# Antibody replacements against antibiotic biosynthesis monooxygenase

The target is antibiotic biosynthesis monooxygenase from *Sinimarinibacterium flocculans*.

Target sequence: MTTRDYIEWAPFRVRSGVSEAQLLASSAALQEQFVARQAGFRTRELLRSADGQWVDLVRWDSREAAETAMAAVGTSAACQAYFVLLEPSDAAGGVVLFEPVAVYA

Starting antibody Fv, each chain numbered sequentially: VH: QVQLVQSGAEMKKPGSSVKVSCKASGGTSTFSARDWVRQAPGQGLEWMGGIFALLGTTKYAEKFQGRLTITADRATNTAYMELSSLRFEDTAIYYCARIYQRGFFPFFIAYWGQGTLVTVSS VL: DIVMTQSPLSLPVTPGEPASISCRSNQSLLNSNGINYLNWYLQRPGQSPQVLIYFAEYRYPGVPDRFSGSGSGTDFTLKISRVEAEDVGVYYCMQSLQWPYTFGPGTKVDIK

Folding the sequences together gives this model.
Amino acid sequence: MTTRDYIEWAPFRVRSGVSEAQLLASSAALQEQFVARQAGFRTRELLRSADGQWVDLVRWDSREAAETAMAAVGTSAACQAYFVLLEPSDAAGGVVLFEPVAVYA
Amino acid sequence: QVQLVQSGAEMKKPGSSVKVSCKASGGTSTFSARDWVRQAPGQGLEWMGGIFALLGTTKYAEKFQGRLTITADRATNTAYMELSSLRFEDTAIYYCARIYQRGFFPFFIAYWGQGTLVTVSS
Amino acid sequence: DIVMTQSPLSLPVTPGEPASISCRSNQSLLNSNGINYLNWYLQRPGQSPQVLIYFAEYRYPGVPDRFSGSGSGTDFTLKISRVEAEDVGVYYCMQSLQWPYTFGPGTKVDIK
């Protein structure tokens, strides 16, 4: 039986005037103060494309763990401090949850 | 680019009900909240209530409790408001609005529908 | 409910001149996370409202830089550095700290 992570795909662009250093400092605080403390958290990667598209890629034990964490973001100062650095837009397709269907090696 | 498209204008008699639809397209709306705001002729904006569709949570302004029902259909990405026991004072443009949010936390109203005029007259 | 007020309610302007609109709340909009949950909207004649400023100070993407927001707690200001003809309409502040969300009464900006 294959055990599979539940995947959170959270694309964004950075608000004008925010440096990569500012983003990374806030991202590290977010990780330490919120994400790593959430039940069912497995891994988090912060990805960037060549054209300036970013993605928070988070792996969770279950859909319920991901949804519980998403419901709790409003209680976290670290989450809000991070979110204000992001451009408010759904143009890149907002946050989506994925179930891996197949894994190849 | 999120677009909110509302159903057309309604003419209603006092004591009846109206149901207005609001379909979202463009972008993703998996976690979106939908709010309703109205504007009587020549007046300001009045928040009526909202629904956080994934959680099924609704909230209504006190003056509309008992008369207002907000629902959502996730399969069609459509929210609805139904206002019953209509009065002349309910004549207004009714706006569907979508909240910008990260996770399930609502931030501010970022997107507005085109508005639906509801006229209540004898 | 959080009561929002605006001043002035009517603001005749001359194109090219600055304009300033005040918004006040009867309780602090500053959350413990350091964010002021105060937003500004413009409704042009015959149009739906559109967001200009969120969280007191940040311009929504595409909003011209002649618009700026400031303030904290209970007192907030929207400034237009050089008014243009397309800026006419009604400006609303709105708090998004807690349900029910509430709007100010609006400030109607017209060309003199």

All structures and outcomes here are computed, not measured.

## Light-chain Y37F/Y54H

Light-chain Tyr37 grazes target Gln80, and framework Tyr54 rests against target Pro88. What does Y37F/Y54H do?

Computed binding holds level, so the starting design remains the baseline, the best so far. Phe37 meets Gln80, and His54 keeps Pro88 while hydrogen-bonding to target Arg15. Heavy-chain Arg102 loses a hydrogen bond, perhaps offsetting these gains.

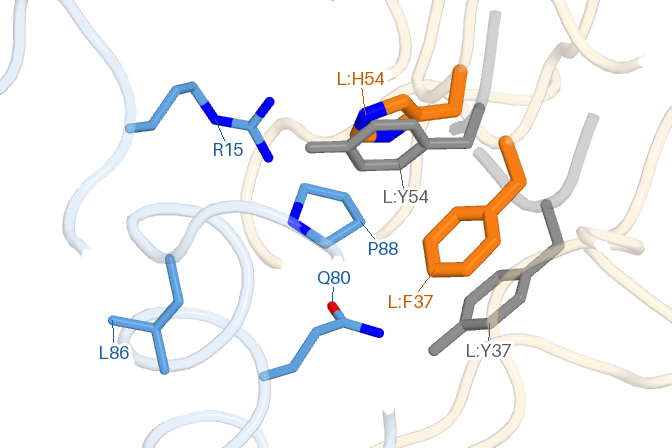
Light-chain Y37F/Y54H near target Arg15, Gln80 and Pro88, with old side chains gray, new ones orange and target residues blue. Each close-up shows one of several predicted models, with close polar atoms joined by dashes; a bond that most other predictions lack is treated as absent in the text.

## Heavy-chain F107W, light-chain P61Y

Heavy-chain Phe107 touches target Phe83, while light-chain Pro61 meets target Glu87 and Pro88. How do tryptophan and tyrosine fare there?

The candidate comes out far behind in the prediction, with no reliable placement. Either larger side chain might crowd the interface.

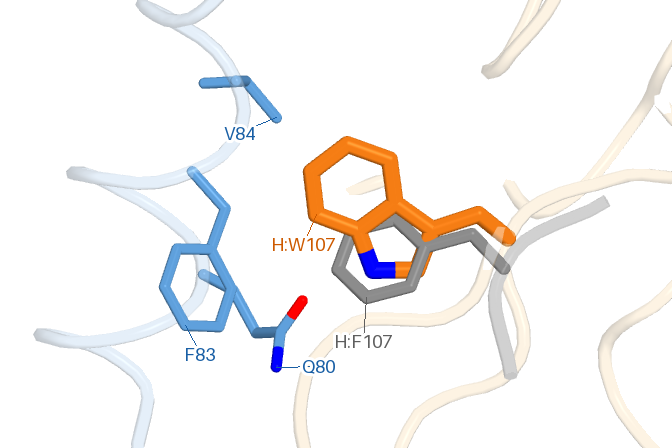
Heavy-chain F107W, overlaid on the baseline pose, near target Phe83 and Val84.

## Heavy-chain R102S/F108L

In heavy-chain loop CDR-H3, Arg102 touches target Phe83 and hydrogen-bonds to target Pro11's backbone; Phe108 contacts target Pro88. What follows from R102S/F108L?

Computed binding goes down sharply, and the pose is uncertain. Serine lacks arginine's reach and leucine lacks a flat ring, so either could be responsible.

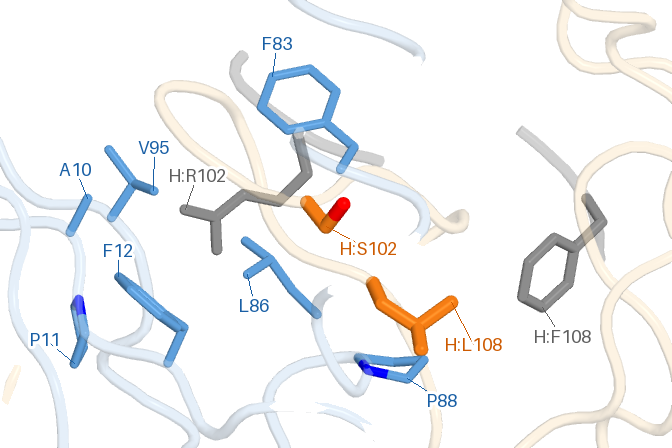
Heavy-chain R102S/F108L near target Pro11, Phe83 and Pro88.

## Heavy-chain T30V, light-chain Y58D

Heavy-chain Thr30 brushes target Val95, and light-chain Tyr58 lies against target Arg15. What happens with valine and aspartate, respectively?

Computed binding goes down, leaving no dependable pose. Aspartate could complement arginine's charge but may offer too little surface; Val30's share is unknown.

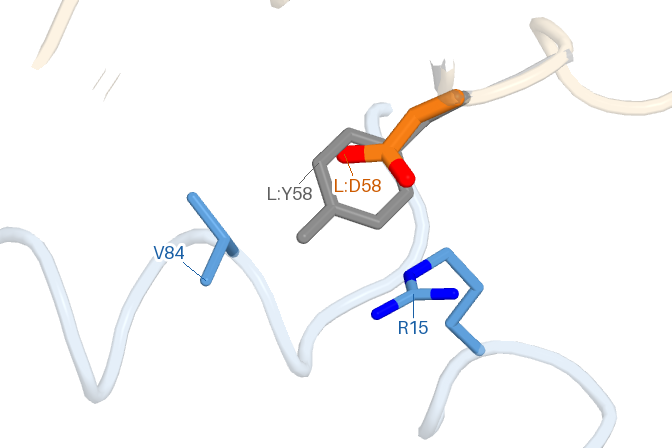
Light-chain Y58D, overlaid on the baseline pose, near target Arg15.

## Heavy-chain G103F/F105M

Heavy-chain Gly103 scarcely reaches target Met70, and Phe105 contacts target Gln80. How does G103F/F105M compare?

It comes out ahead in the prediction and becomes the baseline. Phe103 meets target Met70, Val73, Phe83 and Val95, while Met105 spans target Val73, Gly74, Cys79 and Gln80. Together, ring and flexible chain probably bury more of this largely hydrophobic, helical patch.

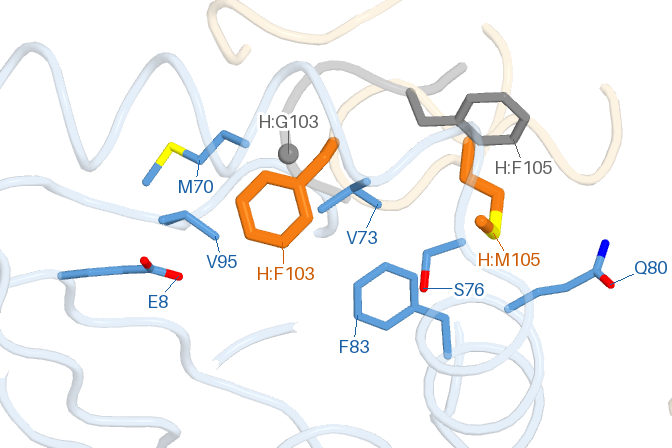
Heavy-chain G103F/F105M near target Met70, Val73, Gln80 and Phe83.

## Heavy-chain Y100W/F107L

Heavy-chain Tyr100 touches target Pro88, and Phe107 now covers target Phe83 and Val84. What does Y100W/F107L bring?

Computed binding goes down. Trp100 retains Pro88, but Leu107 has no lasting target contact, making the missing ring the likelier cause.

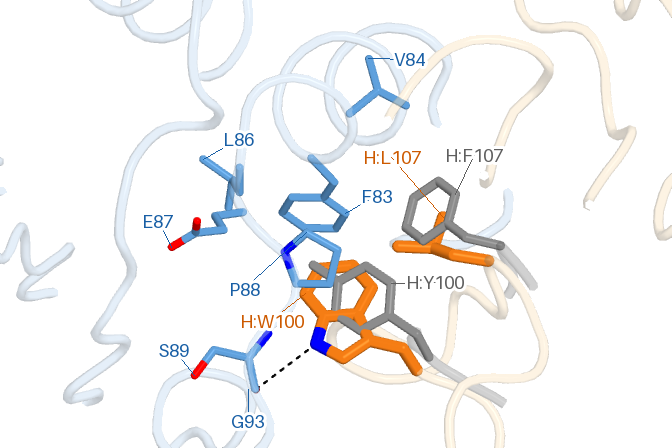
Heavy-chain Y100W/F107L near target Phe83, Val84 and Pro88.

## Heavy-chain R102S/Y111G

Heavy-chain Arg102 contacts target Phe83. Tyr111 leans on target Asp90 and hydrogen-bonds to the backbone there and at Ser89. What is the effect of R102S/Y111G?

The candidate falls far behind in the prediction, without a trustworthy pose. Both Ser102 candidates fare poorly, suggesting that arginine's long side chain matters, though neither isolates it.

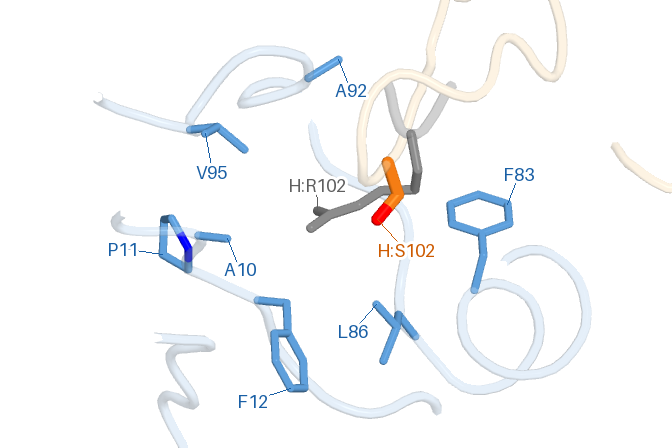
Heavy-chain R102S near target Pro11 and Phe83.

## Light-chain Y37F/Y54Q

Light-chain Tyr37 now hydrogen-bonds to target Gln80, and Tyr54 touches target Arg15 and Pro88. Where does Y37F/Y54Q land?

Computed binding goes down steeply, and placement is unclear. Glutamine lacks the ring that tyrosine and histidine both offer Pro88. Phe37, tolerated earlier, may also cost something now that it removes a hydrogen bond.

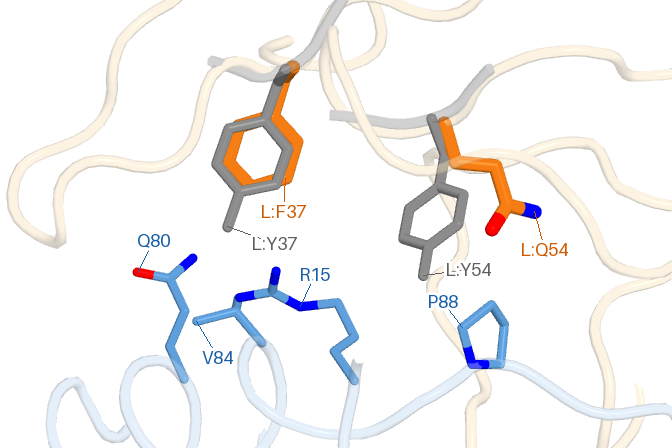
Light-chain Y37F/Y54Q, overlaid on the baseline pose, near target Arg15, Gln80 and Pro88.

## Heavy-chain F104A, light-chain I35V

Heavy-chain Phe104 lies against target Met70 and Ala71, and light-chain Ile35 against target Val84. What if they become alanine and valine?

Computed binding goes up, and both replacements join the baseline. Ala104 keeps Ala71 and forms a backbone-to-backbone hydrogen bond with Met70; Val35 keeps Val84. Heavy-chain Met105 also reaches target Phe83, so less bulk may allow closer seating.

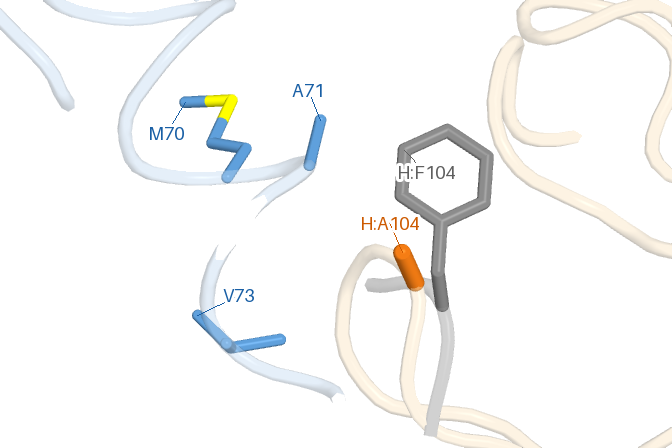
Heavy-chain F104A near target Met70 and Ala71.

## Heavy-chain F31T/Y100W

Heavy-chain Phe31, in CDR-H1, touches target Met70, while Tyr100 meets target Pro88. How does F31T/Y100W perform?

The prediction is about even, and the baseline stays. Thr31 loses steady contact, while Trp100 holds Pro88. Phe31 thus seems dispensable, and tolerance of Trp100 points further toward Leu107 as the earlier problem.

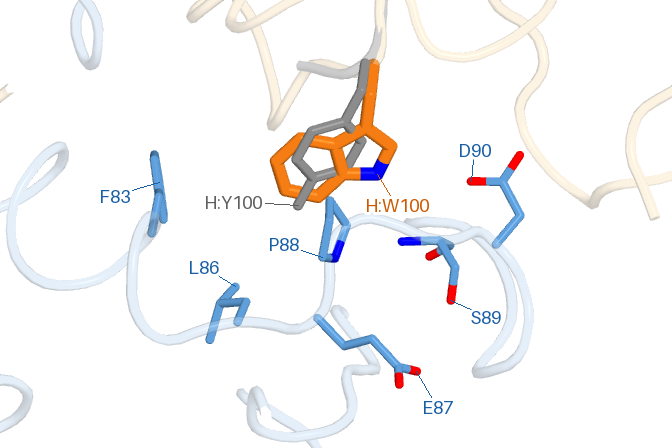
Heavy-chain Y100W near target Pro88 and Ser89.

## Heavy-chain A104L/M105W

Heavy-chain Ala104 hydrogen-bonds to target Met70's backbone and touches Ala71; Met105 reaches across the target from Val73 to Phe83. What does A104L/M105W change?

Computed binding goes down heavily. Leu104 touches Met70 without the hydrogen bond, and Trp105 keeps only target Gly74. Since position 104 previously accommodated phenylalanine, the rigid tryptophan is the likelier misfit.

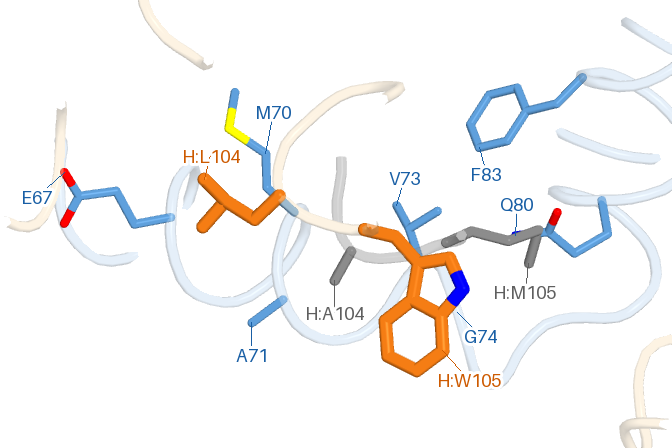
Heavy-chain A104L/M105W near target Met70, Ala71 and Gly74.

## Heavy-chain F103M/Y111M

Heavy-chain Phe103 contacts target Met70, Val73, Phe83 and Val95, and Tyr111 touches target Asp90 and hydrogen-bonds to its backbone. What do two methionines do?

Computed binding barely moves, and neither is kept. Met103 retains all but Phe83, while Met111 only skims Asp90. Hydrophobic bulk apparently suffices at 103, and Tyr111's hydrogen bond seems optional.

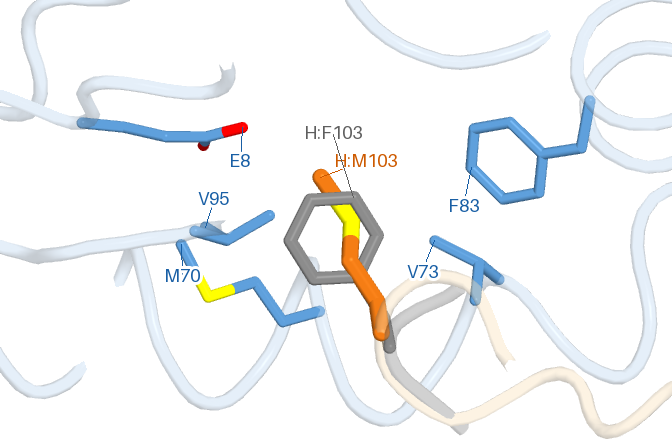
Heavy-chain F103M near target Met70, Val73 and Val95.

## Heavy-chain F103M/F107V

Heavy-chain Phe103 and Phe107 share target Phe83, with Phe107 also touching target Val84. How does F103M/F107V turn out?

It comes out far behind in the prediction, with no settled pose. Met103 was tolerated before, so suspicion falls on Val107, though losing both rings beside Phe83 may compound the damage.

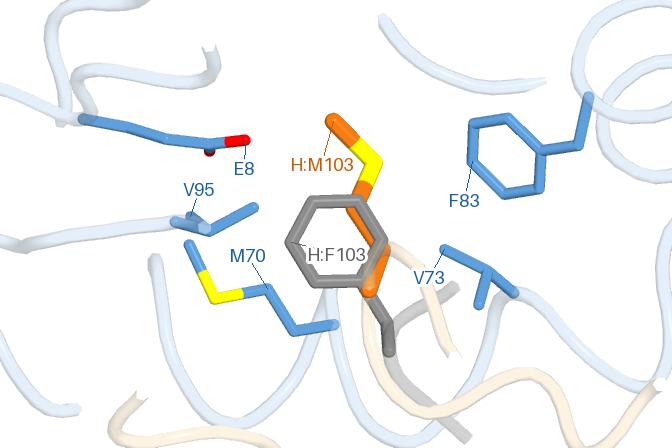
Heavy-chain F103M near target Met70, Phe83 and Val95.

## Heavy-chain F31M/F103G

Heavy-chain Phe31 and Phe103 both touch target Met70, and Phe103 extends to target Val73, Phe83 and Val95. What results from F31M/F103G?

Computed binding goes down markedly. Met31 makes no stable contact, Gly103 only grazes Met70, and contacts with target Cys79 and Val84 also slip. Because losing Phe31 was tolerated earlier, emptying position 103 probably explains the drop.

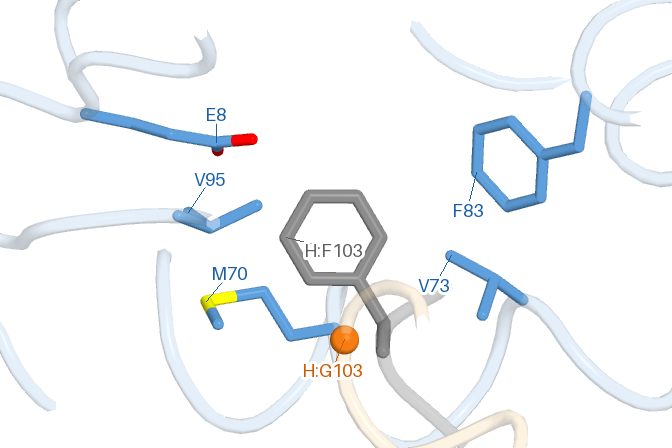
Heavy-chain F103G near target Met70, Val73, Phe83 and Val95.

## Light-chain N33V/Y58L

Light-chain Asn33 touches and hydrogen-bonds to target Gln80, as Tyr58 does with target Arg15. How does N33V/Y58L compare?

The prediction is essentially unchanged, so the baseline stands. Val33 meets target Ala77 and Gln80, and Leu58 stays against Arg15. Both hydrogen bonds vanish, but light-chain Asn31 forms one with Gln80, possibly compensating.

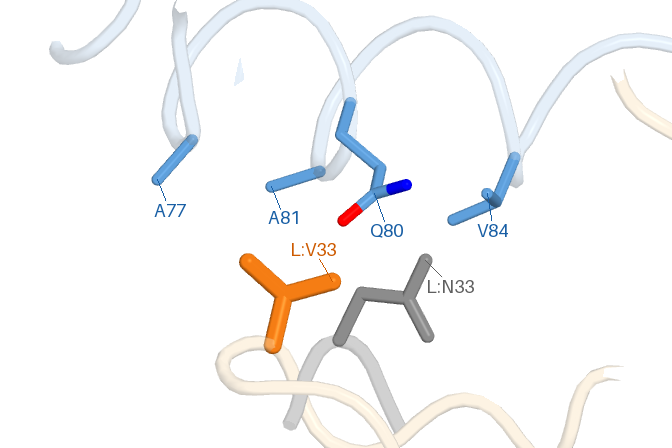
Light-chain N33V near target Ala77 and Gln80.

## Light-chain N33V/Y60F

Light-chain Asn33 hydrogen-bonds to target Gln80, and Tyr60 rests against target Pro88. What happens with N33V/Y60F?

This candidate comes out ahead in the prediction and becomes the baseline. Val33 touches target Gln80 and Ala81, light-chain Asn31 again bonds to Gln80, and Phe60 keeps Pro88. Nonpolar surface may suit both spots, and retaining light-chain Tyr58 may matter, but no replacement is isolated.

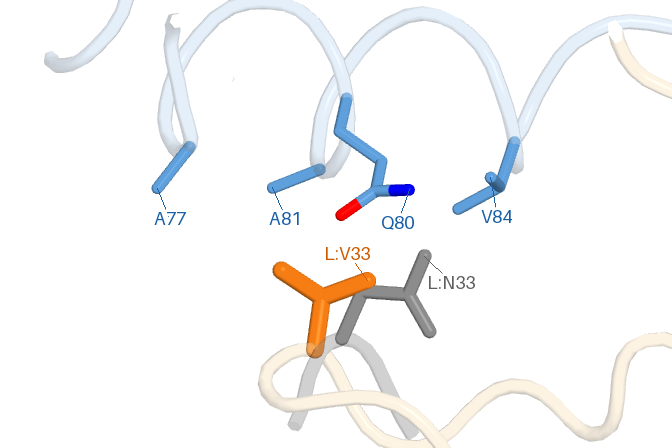
Light-chain N33V near target Gln80 and Ala81.

## Heavy-chain I99V, light-chain S32E

Heavy-chain Ile99 has no regular target contact, and light-chain Ser32 brushes target Gln80. What do valine and glutamate do there?

Computed binding stays about the same, and neither is adopted. Val99 remains out of contact, while Glu32 touches target Ala77, which offers no charge to pair with.

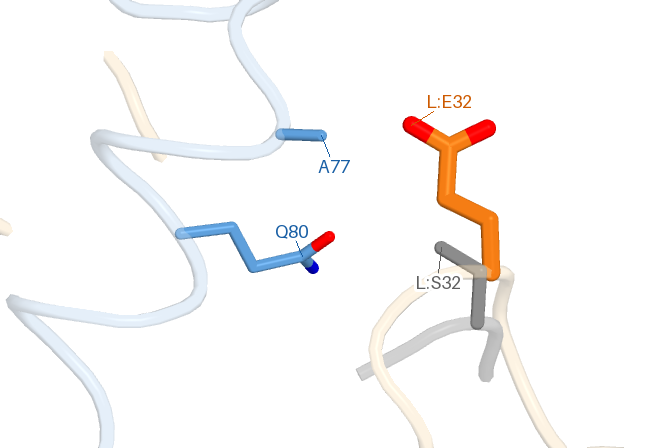
Light-chain S32E near target Ala77 and Gln80.

## The resulting design

The best design carries heavy-chain G103F/F104A/F105M and light-chain N33V/I35V/Y60F. It comes out far ahead of the start in the prediction, with moderate confidence in the modelled interface.

Final sequence: VH: QVQLVQSGAEMKKPGSSVKVSCKASGGTSTFSARDWVRQAPGQGLEWMGGIFALLGTTKYAEKFQGRLTITADRATNTAYMELSSLRFEDTAIYYCARIYQRFAMPFFIAYWGQGTLVTVSS VL: DIVMTQSPLSLPVTPGEPASISCRSNQSLLNSVGVNYLNWYLQRPGQSPQVLIYFAEYRFPGVPDRFSGSGSGTDFTLKISRVEAEDVGVYYCMQSLQWPYTFGPGTKVDIK

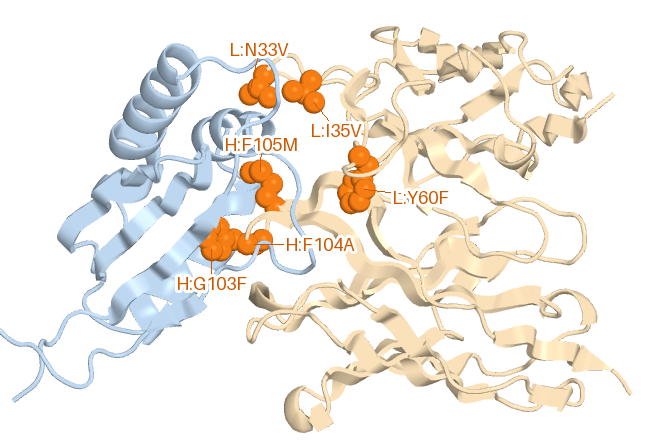
The final complex, with the target pale blue, the antibody pale orange and side chains differing from the start as orange spheres.

## What this target wants

Because replacements come in pairs, these preferences are inferences. The predictions favor a heavy-chain CDR-H3 that covers the target's helical patch from Met70 to Val84: a large hydrophobe at 103, small alanine at 104, flexible methionine at 105 and phenylalanine at 107. They also favor keeping heavy-chain Arg102 beside target Phe83.

Around target Pro88, they favor rings at heavy-chain 100 and 108 and light-chain 54 and 60. Light-chain valines at 33 and 35 suit target Ala81 and Val84, with light-chain Asn31 and Tyr37 hydrogen-bonding to target Gln80 and light-chain Tyr58 to target Arg15.

The predictions argue against heavy-chain serine at 102, glycine at 103, tryptophan at 105 and any tested replacement at 107, and against light-chain glutamine at 54, aspartate at 58 and tyrosine at 61.